Side chains at the interface of a minibinder and an ArsR family regulator

The target was an ArsR family transcriptional regulator from Micrococcaceae.

Target sequence: MTAIFSMTPLRAEILRHLSISGGGVTSGDIGRALSVNYRTVGRHLALLEELGIVEANATEQRQGVHVRYRLNTENMKSAERALAKYLHGK

Starting binder sequence: QNLRNLSREEKIRRAYYAILLIAYPNSHEQIREMARGYRGYSKEEIKALLEEAAEEAKDPFLKKFYKAAIPEAVEVISEALKAQ

All structures here were computed, so every effect on binding is a prediction rather than a measurement.

The first candidate carried L20Y, in the binder's first helix, where leucine lay against target A79, A82 and L83. Bearing this mutation, the binder was predicted to bind less strongly than the starting design. No reliable bound arrangement emerged, but a plausible reason is that tyrosine was too bulky and polar for a nonpolar patch that accommodated leucine. The starting design remained the incumbent, the best design so far and the basis for the next candidate.

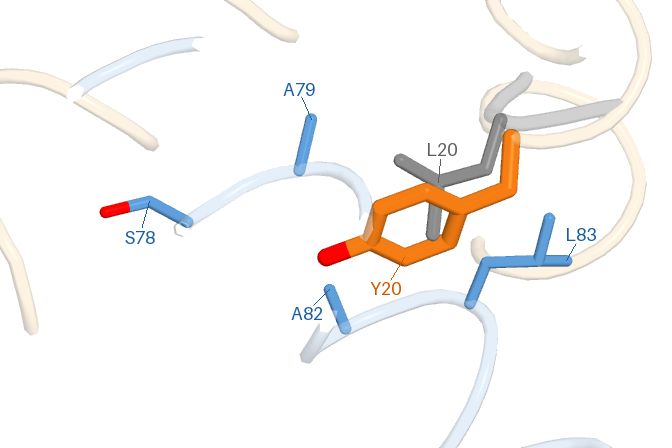
L20Y laid onto the earlier design's pose, with the old side chain gray, the new one orange, and target S78, A79, A82 and L83 blue. Each close-up shows one of several predicted models, with close polar atoms joined by dashes; a bond that most other predictions lack is treated as absent in the text.

V76N replaced a valine in the binder's fourth helix that had no lasting contact with the target. For this variant, the modelled interface bound far better. The asparagine only grazed target I4 and F5. Elsewhere, binder R13 reached target K90 and binder Y24 reached target L83, while binder R14 lost its hydrogen bond to target Y86. These small shifts did not explain so large a gain. The candidate became the incumbent.

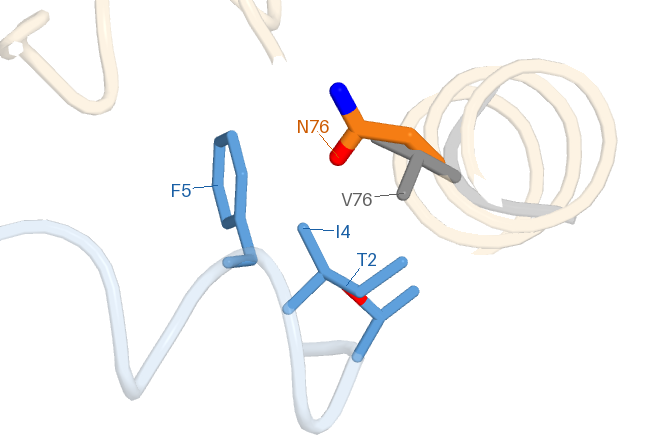
V76N with target T2, I4 and F5.

P25G+A68I changed a binder loop proline that rested on target A12 and a fourth-helix alanine that touched target E50. The variant was expected to bind more avidly than the incumbent. Glycine made only light contact with target P9, R11 and A12, whereas isoleucine covered both E50 and L51. The backbone hydrogen bond to target R11 moved from binder I22 to A23, and the recently gained contacts of binder R13 and Y24 disappeared. A more flexible loop or greater nonpolar burial could have helped, but neither mutation was tested alone. Both were carried forward.

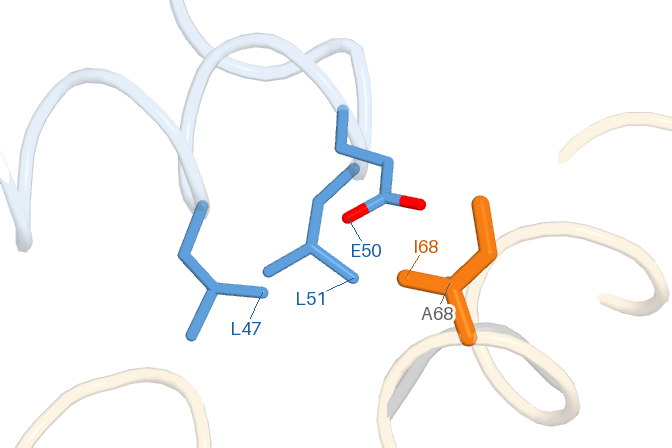
A68I with target L47, E50 and L51.

F65I altered the binder's fourth helix where phenylalanine pressed against target L51 and I53. The computed verdict was greatly reduced binding, and the variant could not be placed reliably on the target. Isoleucine is also hydrophobic, but it is shorter and branches near the backbone, so it probably could not fill the space occupied by the flat ring. The incumbent stood.

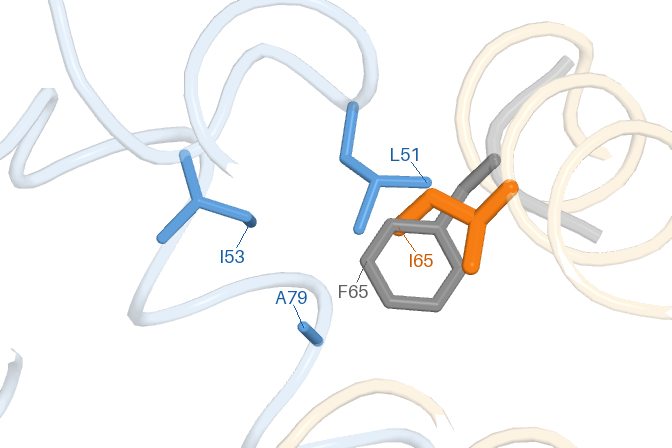
F65I with target L51, I53 and A79.

G25W replaced the binder's loop glycine, which brushed target P9, R11 and A12. With this mutation, the binder was predicted to hold the target less strongly. Tryptophan lay against target L83 instead, binder Y24 picked up target L15 and I53, and binder R13 met target K90 again. The large ring may have forced its neighborhood into a less favorable arrangement, a reminder that new contacts need not mean a better fit. Glycine was kept.

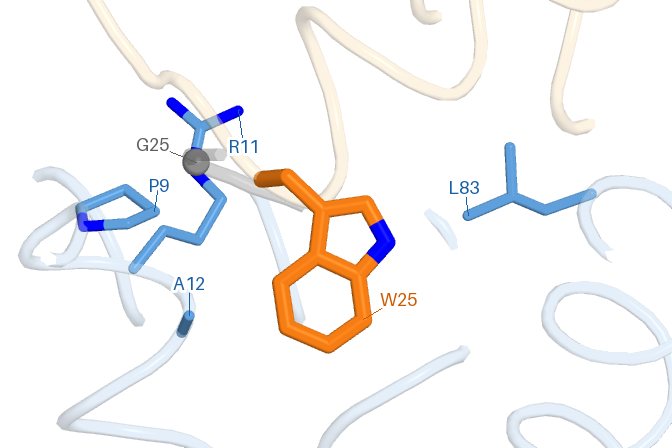
G25W with target P9, R11, A12 and L83.

Y24L changed a tyrosine at the end of the binder's first helix that leaned on target A79 and E80. For the Y24L variant, the interface was computed to bind far better. Leucine kept the contact with A79 and exchanged E80 for target M76, while binder F61 settled against target G52. A compact aliphatic side chain probably suited the nonpolar methionine and alanine better than a long ring tipped with a hydroxyl. Y24L joined V76N, P25G and A68I in the incumbent.

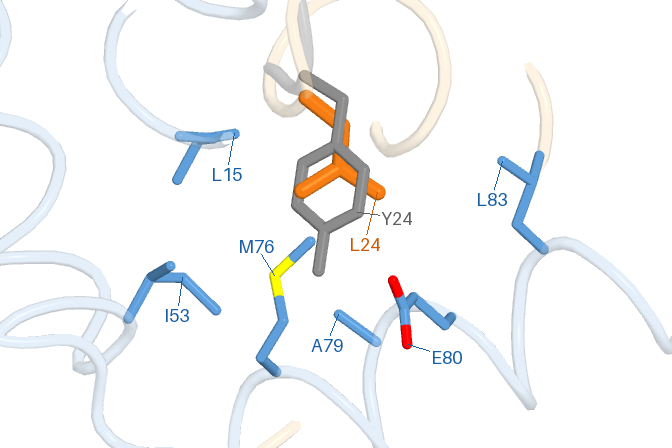
Y24L with target L15, I53, M76, A79, E80 and L83.

E29L replaced a glutamate in the binder's second helix that made no consistent contact with the target. This variant was expected to bind about as well as the incumbent. Leucine did not engage the target either, so its hydrophobic surface presumably had nothing to bury itself against. The mutation was not adopted.

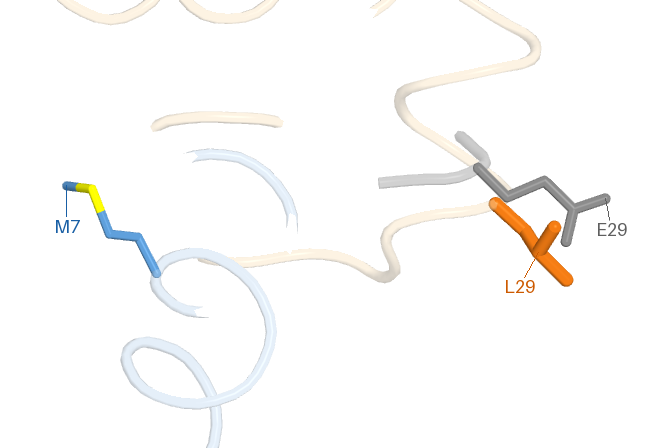
E29L with target M7.

S27I changed a binder loop serine that lightly touched target P9. The prediction was unchanged binding. Isoleucine skimmed target T8, and binder R14 regained its hydrogen bond to target Y86. The position seemed too peripheral for a larger nonpolar side chain to add useful burial, and serine stayed.

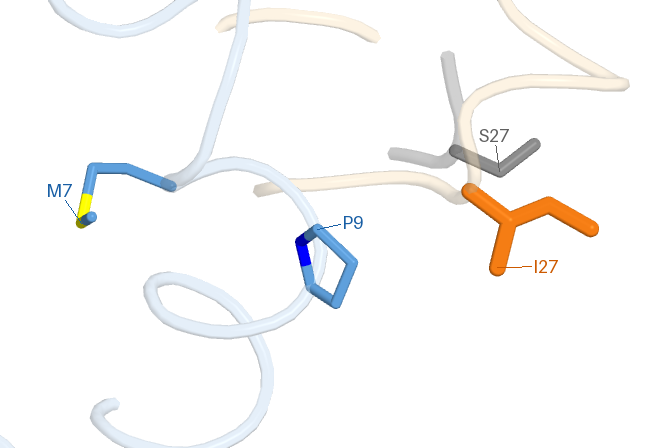
S27I with target M7 and P9.

A69G removed a methyl group from the binder's fourth helix that just reached target L51. Bearing A69G, the binder had about the same predicted strength. Glycine remained marginally in touch with L51, binder F65 added a contact with target A79, and binder R14 formed its hydrogen bond to target Y86. The methyl group apparently contributed little to the interface. The incumbent was retained.

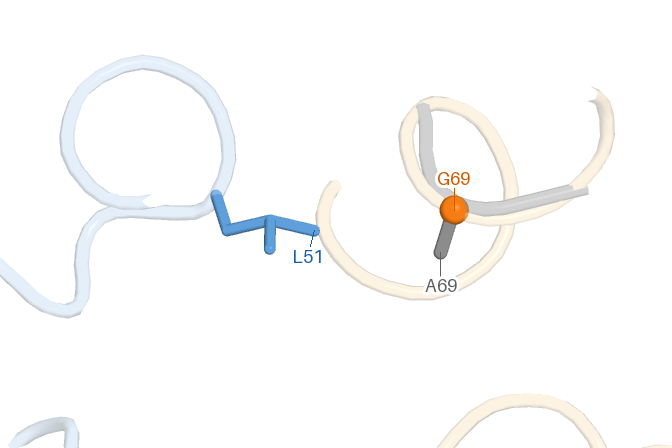
A69G with target L51.

R14P replaced an arginine in the binder's first helix that lay along target Y86. For this variant, the modelled interface bound much as before. Proline still touched Y86, although binder F61 lost its contact with target G52. Since proline cannot donate a hydrogen bond, the result suggested that the arginine's intermittent bond to Y86 was dispensable. Proline generally strains helices, however, so its tolerance here should not be assumed elsewhere. Arginine was kept.

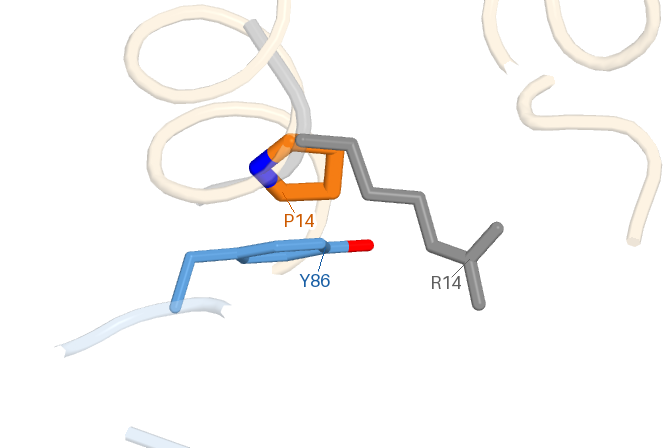
R14P with target Y86.

R13M changed the neighboring arginine in the binder's first helix, which had glancing contacts with target Y86 and K90. The variant was predicted to bind about as avidly as the incumbent. Methionine made similarly faint contacts with target K85 and Y86. Binder R14 hydrogen bonded to Y86, while binder L24 lost touch with target A79. The positive charge at this edge of the interface appeared to matter little, and the incumbent stood.

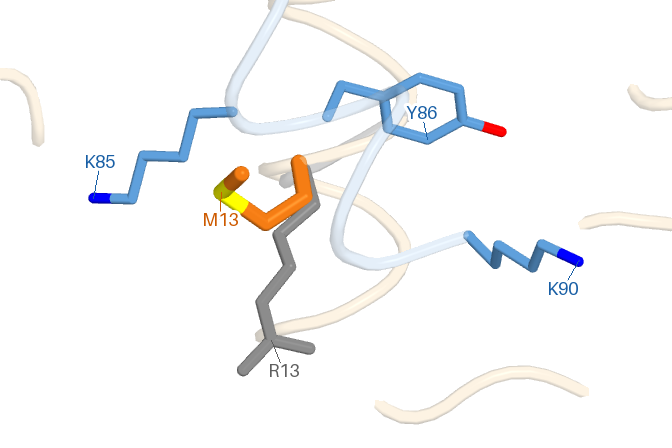
R13M with target K85, Y86 and K90.

H28N+S78D altered a histidine in the binder's second helix that grazed target P9, and a serine in its fourth helix with no regular target contact. The computed verdict on the pair was unchanged binding. Neither new residue held a contact with the target, which suggested that both lay outside the working interface. Neither mutation was carried forward.

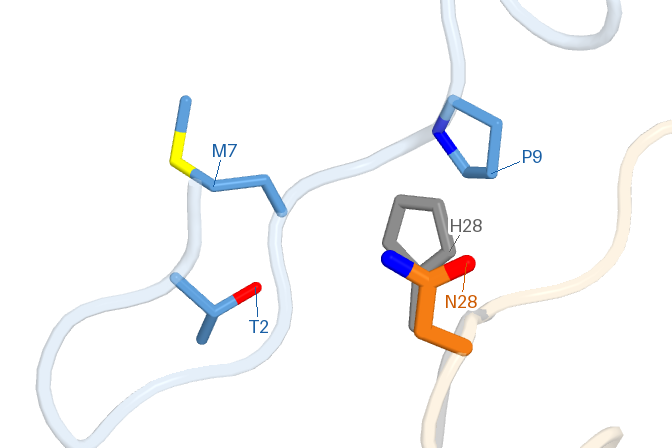
H28N, from H28N+S78D, with target T2, M7 and P9.

H28N was then made alone, again replacing the binder histidine at the fringe of target P9. With this single mutation, the binder's predicted strength was about the same. Asparagine brushed P9, binder R14 bonded to target Y86, and binder F61 drew away from target G52. The result made it unlikely that the previous pair had concealed large opposing effects. Histidine stayed.

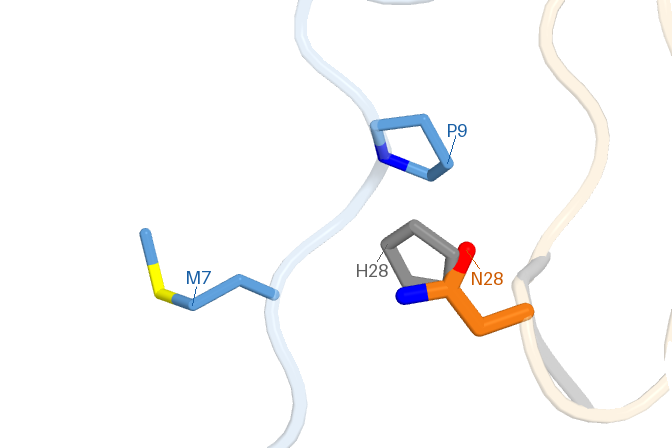
H28N alone, with target M7 and P9.

L24K+E72D changed the binder's first-helix leucine, seated on target M76 and A79, and a fourth-helix glutamate that formed a salt bridge with target R11. For this variant, the interface was predicted to bind far worse, and no dependable complex emerged. Lysine would have brought a charge onto a nonpolar patch, while aspartate, one carbon shorter than glutamate, might have fallen short of R11. Either or both could have caused the loss. The incumbent was retained.

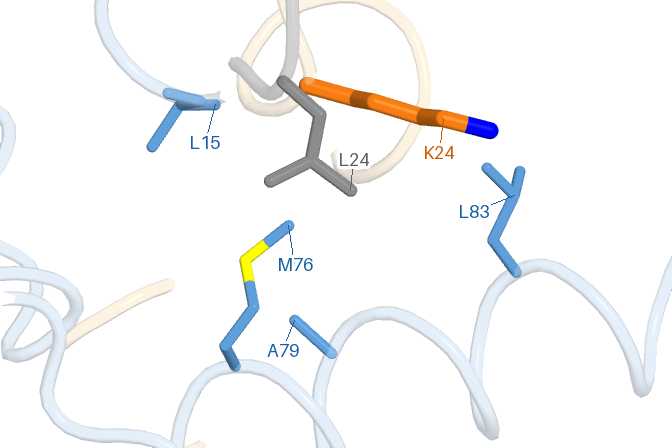
L24K laid onto the earlier design's pose, with target L15, M76, A79 and L83.

F61L+I68V changed two residues of the binder's fourth helix. The phenylalanine spanned target G52, N75 and S78, and the isoleucine rested on target E50 and L51. The variant was expected to bind far less avidly than the incumbent. Leucine retained only N75, whereas valine kept the isoleucine's partners. This pointed toward the loss of the ring, since a flat aromatic face can lie close against a glycine, but a cost from the smaller valine could not be excluded. Neither mutation was kept.

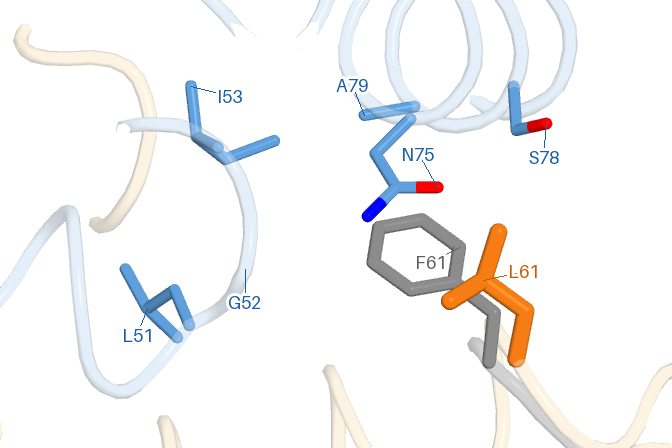
F61L with target L51, G52, I53, N75, S78 and A79.

F65R replaced the binder's fourth-helix phenylalanine that sat against target L51 and I53. The predicted verdict was greatly reduced binding, with no trustworthy placement on the target. Burying a charge among those aliphatic side chains was probably costly. Taken with F65I, the result suggested that this site needed both nonpolar character and the size or shape of the ring. Phenylalanine stayed.

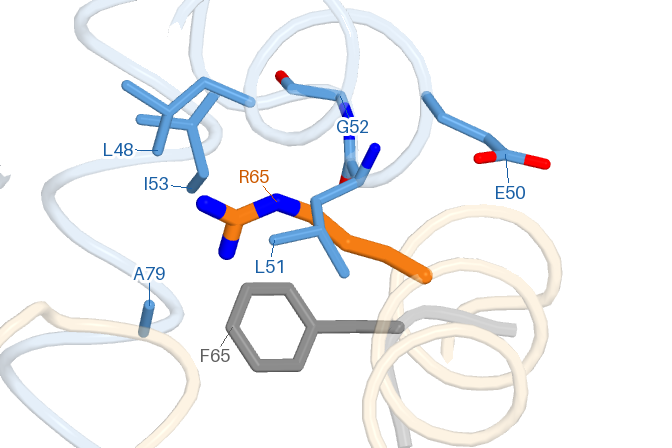
F65R laid onto the earlier design's pose, with target L48, E50, L51, G52, I53 and A79.

The best design overall carried Y24L+P25G+A68I+V76N. Its interface was modelled with confidence, and it was predicted to bind far better than the starting design.

Final binder sequence: QNLRNLSREEKIRRAYYAILLIALGNSHEQIREMARGYRGYSKEEIKALLEEAAEEAKDPFLKKFYKIAIPEAVENISEALKAQ

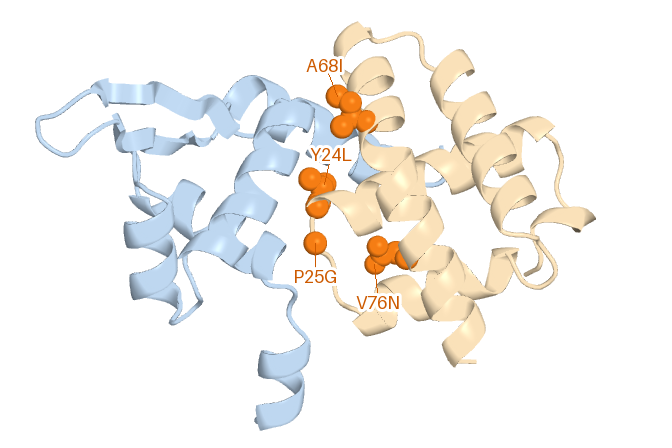
The whole final complex, with the target pale blue, the binder pale orange, and the side chains that differ from the start as orange spheres.

For this target, the predictions favored a largely nonpolar face built from the binder's first and fourth helices. On the first, Y17 lay against target L83 and Y86, L20 against target A79, A82 and L83, and L24 against target M76 and A79. Leucine was preferred to tyrosine at both 20 and 24. On the fourth, F61 covered target G52, N75 and S78, L62 met target A82, F65 lay on target L51 and I53, and I68 on target E50 and L51. The case for phenylalanine was clearest at binder position 65, while support for F61, I68 and the loop residue G25 came wholly or partly from paired mutations. Binder Y17 and L62 were never varied.

Beside this face, the favored design held target R11 through a salt bridge from binder E72 and a hydrogen bond from the backbone of binder A23. The predictions also strongly preferred asparagine to valine at binder position 76, for reasons the contacts left unclear. They disfavored tryptophan at binder position 25, isoleucine or arginine at 65, lysine at 24 combined with a shorter acid at 72, and smaller side chains at 61 and 68 together. Binder positions 13, 14, 27, 28, 29, 69 and 78 tolerated the mutations tried without gaining from them, so the predictions favored a close fit on the central patch over added hydrophobic surface at its margins.